# Reading a helical minibinder's interface with a pear agglutinin domain

The target is an agglutinin domain-containing protein from the hybrid pear Pyrus ussuriensis x Pyrus communis, and the binder is a helical protein of 63 residues. All structures and outcomes here are model predictions, not experimental results.

Target sequence: MATTLSSPFKWKSNNKRYLRLHGGEIRNQDGILEFTREDSSLIFTKEISQNYSECVNQIEWFHKHSEANCYLKVEQKEEGWLIVATAHTPNDDKDDENCTLFTPEKPDIVKPNTFRIRHAQNNLYLRPQKLEQYGLDAALCAVSSKPDDTGEVDVFTITGS

Starting binder: NDEEDVDDMIDALIVRDTINRLQRELKKTTDPKERERIEKYLEAAQRYFEELMRKIERRRRRQ

This is the structural model for those sequences.
């Protein structure tokens, strides 16, 4: 199970929008997440899963939406892998599509509390993505096997403030 | 203040993990251009890690 450092945080995109439940926490049954200009109150908790002392060579974490009380996972859509807050329990099985682990890494330009993030099962980098079919301007999706060196759209700031 | 401490410690863990991954990639990389790119980023990450650890240490002394 995840251990040790657990703190609330805000998840910001590189264009300074905040990740929150689409349509508000009360009525969002799909767990769909979207970056908006509205400053989200601290609604995420990261929990570090660390097994590096036993030949695991990466630090991974769970993201949990605190008001939905759900962990983040991927869900396959026609457009790719959408990140949703619908998992009621953590799942650290990296061979399972329902894995709730994510792998952070520092981007090439090293800044405080700024990371690229991959889903641990499929190793795809997360980024905001427009999903016109669903009316979502900036959904959180696992998209690319390579970092975006040009636009850095896959770079996030994750802090308690 | 406690949130800043946790943020900094988590950042440091991830920087250290990134440094370890870059070192492993450098051992596998033969293209001179790619090796130079990795070396530059490794140097920047190591410098940041040292600065971050000093920040964490200074904060502890004031408390």
């Amino acid at each position: 199970m995840a251990t040790t450092l657990s703190s609330p945080f805000k998840w910001k995109s590189n264009n300074k929008r905040y990740l929150r439940l689409h349509g508000g926490e009360i009525r969002n049954q799909d767990g769909i997440l979207e970056f908006t200009r509205e400053d989200s109150s601290l609604i995420f908790t990261k929990e570090i899963s660390q097994n590096y002392s036993e030949c695991v060579n990466q630090i991974e974490w769970f993201h949990k939406h605190s008001e939905a009380n759900c962990y983040l996972k991927v869900e396959q859509k026609e457009e790719g892998w959408l990140i949703v807050a619908t998992a009621h329990t953590p799942n650290d099985d990296k061979d399972d599509e329902n894995c709730t682990l994510f792998t952070p890494e520092k981007p090439d330009i090293v800044k405080p509390n700024t990371f690229r993030i991959r889903h641990a099962q499929n190793n795809l980098y997360l980024r905001p993505q427009k999903l016109e079919q669903y009316g979502l301007d900036a959904a959180l999706c696992a998209v690319s096997s390579k970092p975006d060196d040009t636009g850095e759209v896959d770079v996030f700031t994750i802090t308690g403030s | 203040n406690d949130e800043e401490d946790v943020d900094d410690m988590i950042d440091a863990l991830i920087v250290r993990d990134t440094i370890n991954r870059l070192q492993r990639e450098l051992k596998k990389t033969t293209d001179p251009k790619e090796r130079e790119r990795i070396e530059k980023y490794l140097e920047a990450a190591q410098r940041y890690f040292e600065e971050l650890m000093r920040k964490i240490e200074r904060r502890r002394r004031r408390q």

The site spans several target strands and loops, mixing hydrophobic residues such as Trp61 and Phe115 with charged ones such as Lys46 and Lys106. The binder's first helix lies across it, while the second reaches the loop around the target's Val110.

Each design adds mutations to the template, meaning the best design so far. Mutated positions always belong to the binder.

## Leu13Asn and Arg37Ile

Which binds more strongly, the template or a design with asparagine in place of Leu13 and isoleucine in place of Arg37?

Result: The template, by prediction. Asn13 grazes the target's Gln50 and Ile59 as leucine does, while Ile37 gives up a faint touch on its Asp108. The binder's Ile10 also leaves the target's Trp61, and Thr18 leaves its Lys106, so the cost may be indirect.

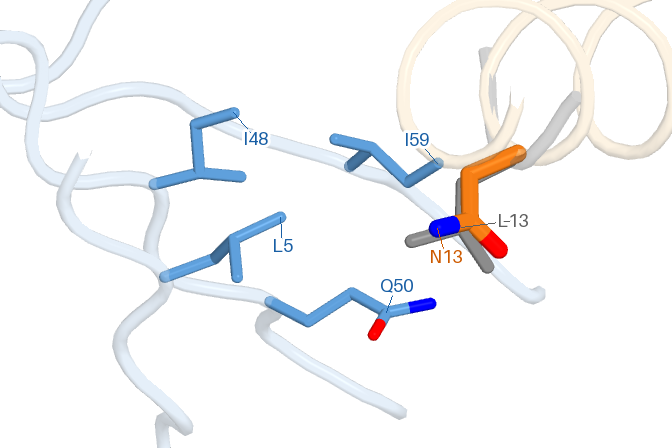
Asparagine in place of Leu13 near Gln50 and Ile59, with the old side chain gray, the new one orange and target residues blue. Each close-up shows one of several predicted models, with close polar atoms joined by dashes; the discussion ignores those that don't recur across predictions.

## Leu13Phe and Arg21Gln

Does phenylalanine in place of Leu13, with glutamine in place of Arg21, cost any binding?

Result: Yes, predicted binding falls. The ring reaches the target's Leu5 and Ile48, but Gln21 loses arginine's salt bridge to its Glu105, and the binder's Asp17 leaves the target's Gln58 and Ile59. These losses may outweigh the new packing.

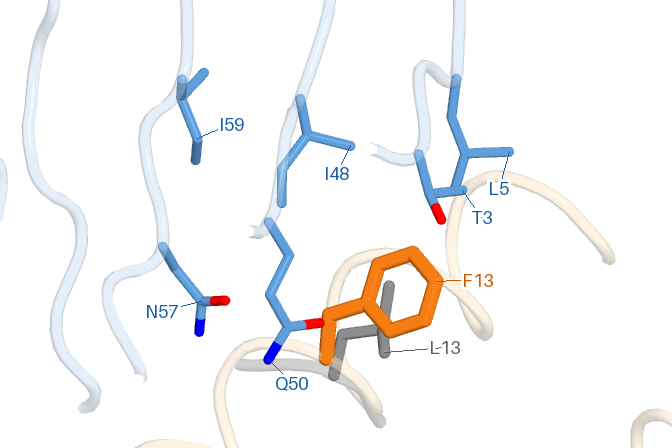
Phenylalanine in place of Leu13, with the target's Leu5, Ile48 and Ile59.

## Leu13Ile and Val15Trp

Is isoleucine in place of Leu13, with tryptophan in place of Val15, worth it?

Result: Probably not; predicted binding drops sharply. Ile13 meets the target's Ile59, and Trp15 adds its Ile109 to valine's contact with Lys106. However, the binder shifts, perhaps to accommodate the bulky ring, and its Ile10 loses the target's Leu5 and Trp61.

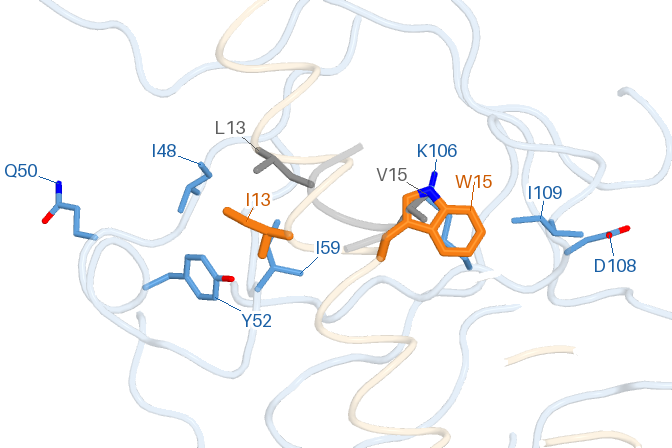
Isoleucine in place of Leu13 and tryptophan in place of Val15, with the target's Ile59, Lys106 and Ile109.

## Val6Asp and Ala44Thr

Is affinity likely to rise or fall with aspartate in place of Val6 and threonine in place of Ala44?

Result: It is predicted to rise. Valine only skims the target's Leu5 and Ser7, whereas Asp6 hydrogen-bonds to that serine, a natural partner for a carboxylate. Thr44 newly brushes the target's Ile109 and Val110. Either may help, and both enter the template.

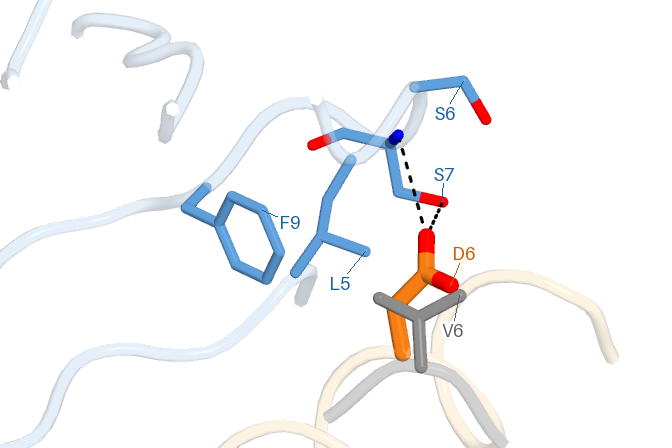
Aspartate in place of Val6, beside the target's Leu5 and Ser7.

## Glu3Ile and Ile10Thr

How does isoleucine in place of Glu3, with threonine in place of Ile10, rank against the template?

Result: The new design is predicted to bind more strongly. Ile3 rests against the target's Gly160, which glutamate hardly reaches. Thr10 trades the target's Leu5 and Phe9 for Trp61 and Phe115, and adds a hydrogen bond to the neighbouring Lys46. Having both a methyl and a hydroxyl plausibly suits this mixed surface. Both mutations carry forward.

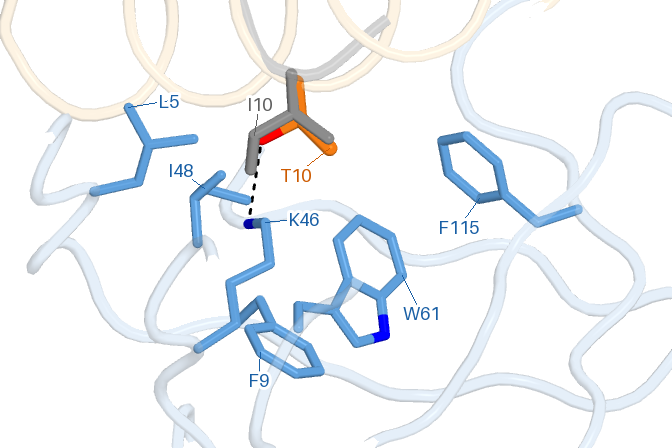
Threonine in place of Ile10, among the target's Lys46, Trp61 and Phe115.

## Asp11Trp and Ile14Tyr

Do we lose binding with tryptophan in place of Asp11 and tyrosine in place of Ile14?

Result: Yes, the predicted loss is large, and the binder cannot be placed reliably. In the template, Asp11 pairs with the target's Lys106 and hydrogen-bonds to its Asn113 backbone, while Ile14 nestles among its Trp61, Pro104 and Phe115. The mutations remove the charge and probably crowd that patch.

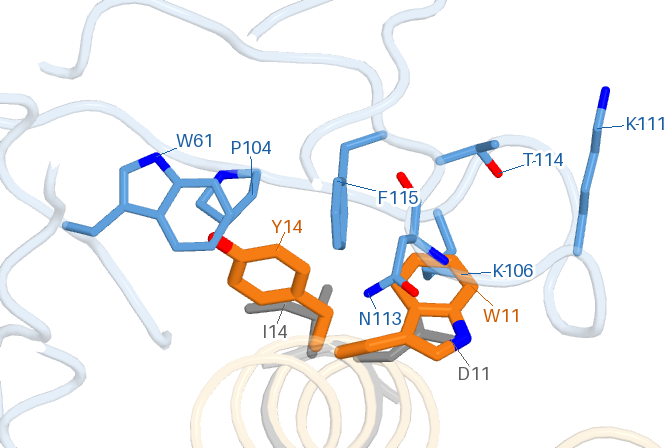
Tryptophan in place of Asp11 and tyrosine in place of Ile14, laid onto the template's pose near the target's Trp61, Lys106 and Phe115.

## Asp6Phe and Tyr41Trp

What about phenylalanine in place of Asp6 and tryptophan in place of Tyr41: worth it?

Result: Not for binding; no change is expected. Phe6 keeps contact with the target's Leu5 and Ser7 without aspartate's hydrogen bonds, and Trp41 meets its Ile109 as tyrosine does. Those bonds thus look replaceable, perhaps by packing. The template stays.

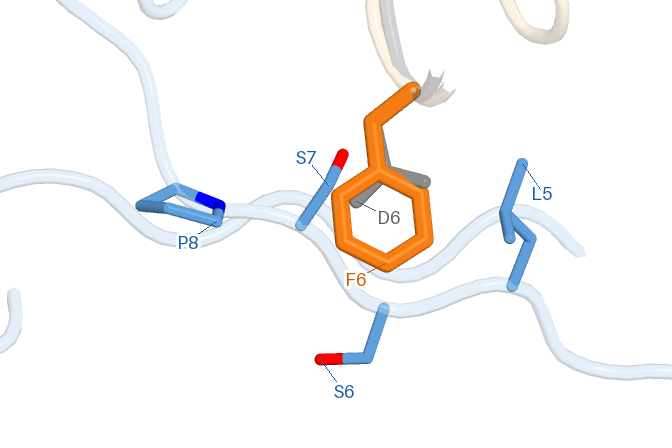
Phenylalanine in place of Asp6, beside the target's Leu5 and Ser7.

## Asp7Leu and Thr10Asp

Would leucine in place of Asp7 and aspartate in place of Thr10 gain or lose affinity?

Result: A large loss is predicted. Leu7 still touches the target's Thr159 but drops aspartate's hydrogen bonds to its Gly160 and Ser161. Asp10 forms a salt bridge with the target's Lys46, yet leaves its Trp61 and Phe115. One new charge pair apparently cannot cover these losses.

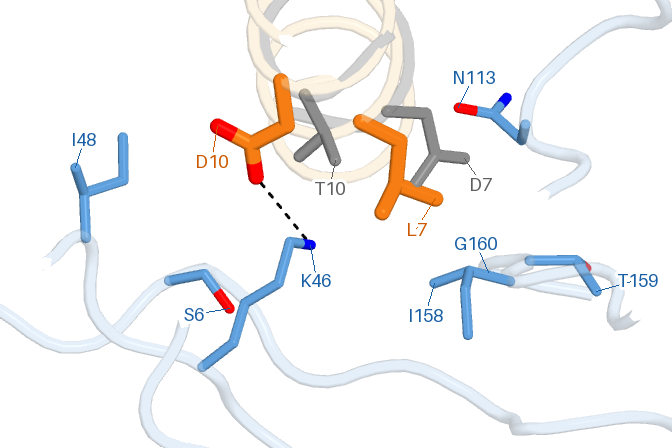
Leucine in place of Asp7 and aspartate in place of Thr10, with the target's Lys46, Thr159 and Gly160.

## Glu4Phe and Arg16Lys

Which is stronger, the template or a design with phenylalanine in place of Glu4 and lysine in place of Arg16?

Result: Neither; the predictions look equivalent. Phe4 gains a glancing contact with the target's Ser161, and Lys16 loses one with its Tyr52. Both positions seem peripheral, and the template stays.

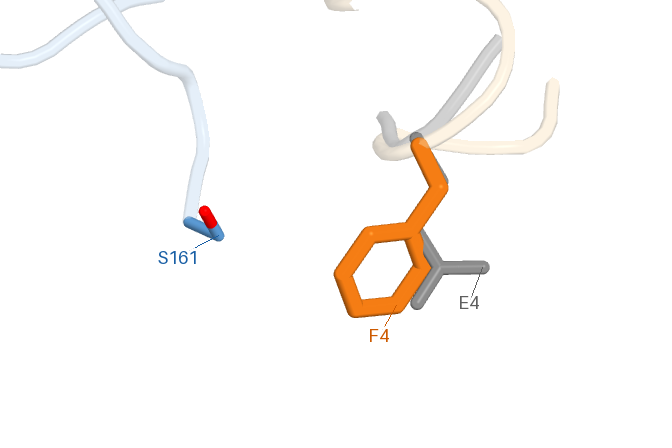
Phenylalanine in place of Glu4, near the target's Ser161.

## Ile3Val and Asp7Glu

Is there a cost to valine in place of Ile3 and glutamate in place of Asp7?

Result: Yes, binding is predicted to weaken. Val3 retains the contact with the target's Gly160. Glu7 keeps the charge and a hydrogen bond to that glycine's backbone, but loses the bonds to the target's Asn113 and Ser161. One extra carbon may spoil the geometry.

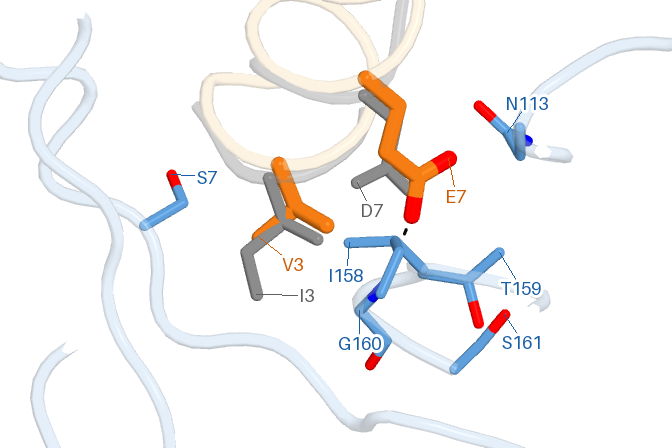
Valine in place of Ile3 and glutamate in place of Asp7, with the target's Asn113, Gly160 and Ser161.

## Asp8Arg and Asp11Ala

Are arginine in place of Asp8 and alanine in place of Asp11 worth making?

Result: Probably not; predicted binding falls steeply, with no dependable binding position. Asp8 only skirts the target's Asn113, but Asp11 supplies the salt bridge to its Lys106. Alanine cannot replace that, and arginine adds positive charge near a lysine-bearing loop. Here Asp11 is lost without adding bulk at that position, suggesting its chemistry matters.

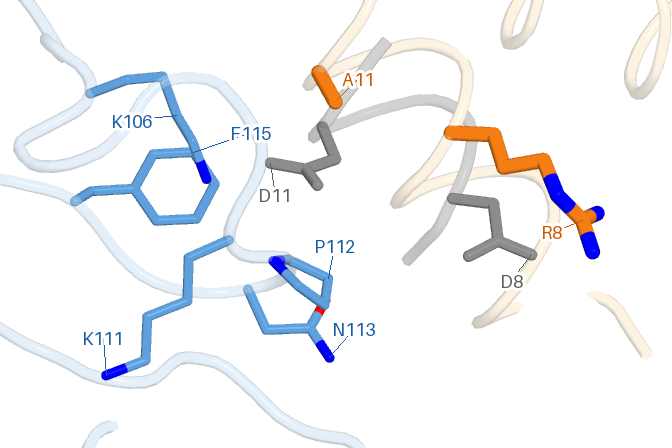
Arginine in place of Asp8 and alanine in place of Asp11, near the target's Lys106, Lys111 and Asn113.

## Thr10Met and Asp17Tyr

Which way does affinity move with methionine in place of Thr10 and tyrosine in place of Asp17?

Result: Neither way; it is predicted to hold. Met10 gives up the target's Trp61 and the hydrogen bond to its Lys46, but reaches its Leu5, Phe9 and Ile158. Tyr17 loses aspartate's contacts with the target's Gln58 and Ile59. Gains and losses may cancel, and the template stays.

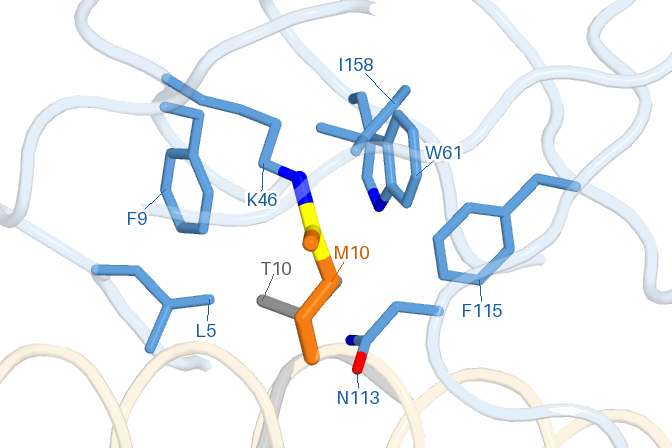
Methionine in place of Thr10, among the target's Leu5, Phe9, Lys46 and Ile158.

## Thr10Asn and Asp11Phe

How does asparagine in place of Thr10, with phenylalanine in place of Asp11, compare with the template?

Result: The template is predicted to be far stronger, and the new design's placement is uncertain. Asparagine lacks threonine's methyl for the target's Trp61 and Phe115, while phenylalanine cannot pair with its Lys106. Suspicion again falls on losing Asp11, though it never changes alone.

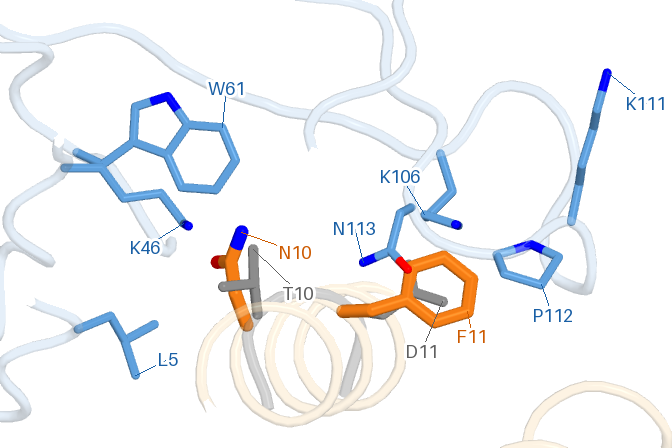
Asparagine in place of Thr10 and phenylalanine in place of Asp11, laid onto the template's pose near the target's Lys46, Trp61 and Lys106.

## Leu13Ser and Tyr48Met

Does serine in place of Leu13, with methionine in place of Tyr48, give up any binding?

Result: Yes, a great deal by prediction, and no convincing arrangement emerges. The template's Tyr48 covers the target's Ile109 and Val110, which flexible methionine may do less well. Leu13 touches the target only lightly, but serine is a poorer helix former and might loosen the binder itself.

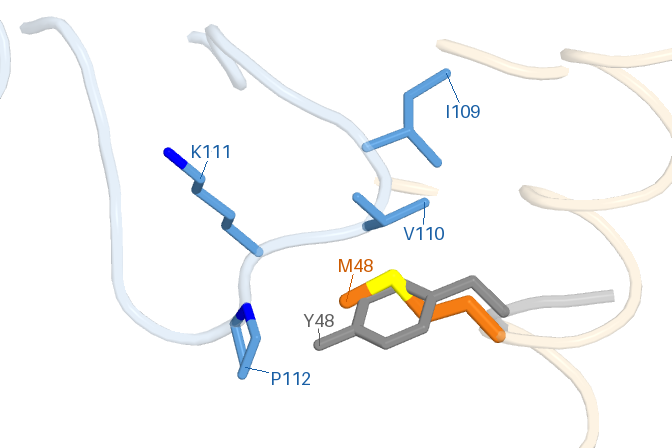
Methionine in place of Tyr48, beside the target's Ile109 and Val110.

## Ile14Val and Thr18Leu

Is it worth putting valine in place of Ile14 and leucine in place of Thr18?

Result: Probably, yes; a gain is predicted. The smaller Val14 releases the target's Ile59 and Trp61 but keeps its Pro104, Glu105, Lys106 and Phe115. Leu18 meets the target's Ile109 as threonine does, and the binder's Thr44 now settles there too. A more hydrophobic cover for Ile109 may help, though the mutations cannot be separated. Both join the template.

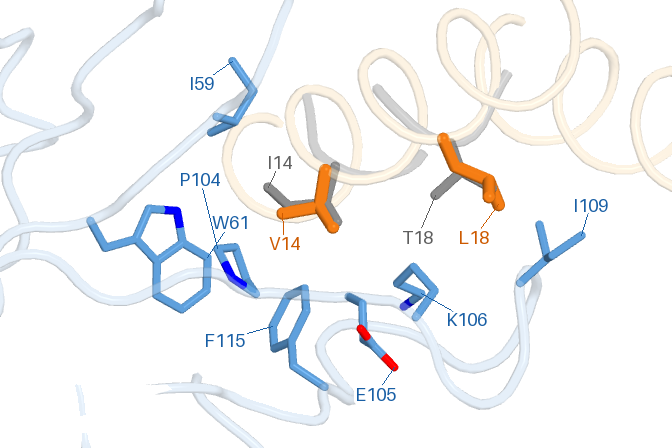
Valine in place of Ile14 and leucine in place of Thr18, with the target's Pro104, Ile109 and Phe115.

## Thr29Ser and Arg47Asp

Should affinity rise or fall with serine in place of Thr29 and aspartate in place of Arg47?

Result: Likely neither; predicted affinity holds. Position 29, in the binder's loop, and position 47, on its second helix, make no lasting contact with the target before or after. That probably explains why even a charge reversal is tolerated. The template stays.

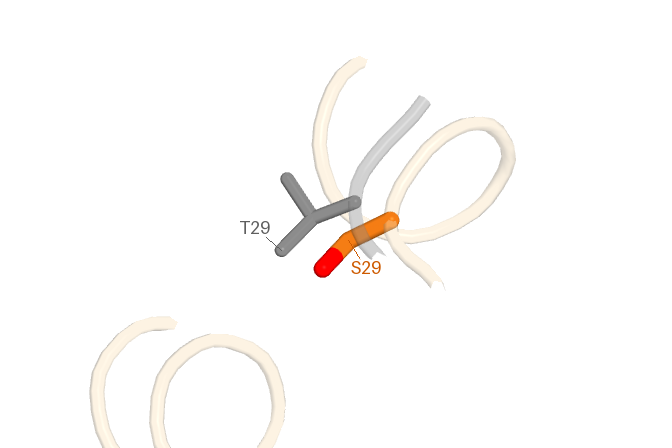
Serine in place of Thr29, with no target residue close enough to draw.

## Asp7Leu and Asn20Val

Which binds better, the template or a design with leucine in place of Asp7 and valine in place of Asn20?

Result: The template, by a wide predicted margin. Val20 gains a contact with the target's Asn57. Leu7 lies against its Ile158 and Thr159, but the hydrogen bonds to Asn113 and Gly160 vanish, and the binder's Ile3 and Asp6 lose contacts too. With Thr10 intact this time, losing Asp7 looks the likelier cause.

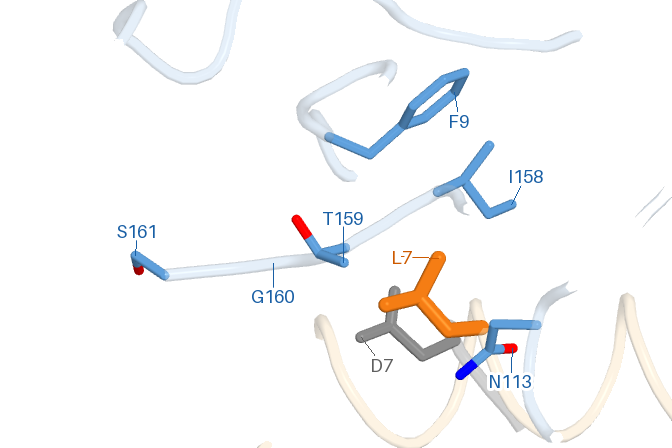
Leucine in place of Asp7, among the target's Asn113, Ile158, Thr159 and Gly160.

## What this target wants from a binder

The best design carries Ile3, Asp6, Thr10, Val14, Leu18 and Thr44. It is predicted to bind far better than the start, with a confidently modelled interface.

Final binder: NDIEDDDDMTDALVVRDLINRLQRELKKTTDPKERERIEKYLETAQRYFEELMRKIERRRRRQ

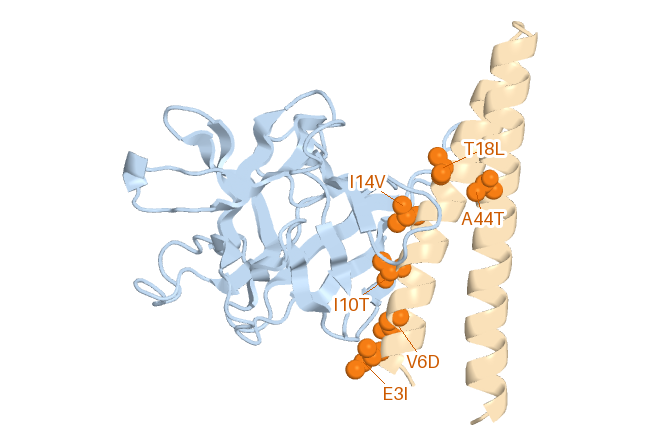
The final complex, with the target pale blue, the binder pale orange and side chains that differ from the start as orange spheres.

Mutations come in pairs throughout, so individual roles remain inferences. The predictions favor two aspartates on the binder's first helix: Asp7 for hydrogen bonds near the target's Gly160, and Asp11 for its Lys106 and the Asn113 backbone. Every design replacing either fares worse, even with glutamate at position 7.

Position 10 seems to need some nonpolar surface beside the target's Lys46 and Phe115, as threonine or methionine provides. Position 14 suits a compact hydrophobic residue. The binder's Leu18, Tyr41, Thr44 and Tyr48 gather around the target's Ile109, favoring nonpolar or aromatic surfaces there. Position 6 accepts aspartate or phenylalanine, while positions 4, 16, 29 and 47 appear tolerant.

The predictions argue against replacing Leu13, although its light contacts do not explain why. They also disfavor large rings at positions 11, 14 and 15, and trading established polar contacts for extra hydrophobic bulk.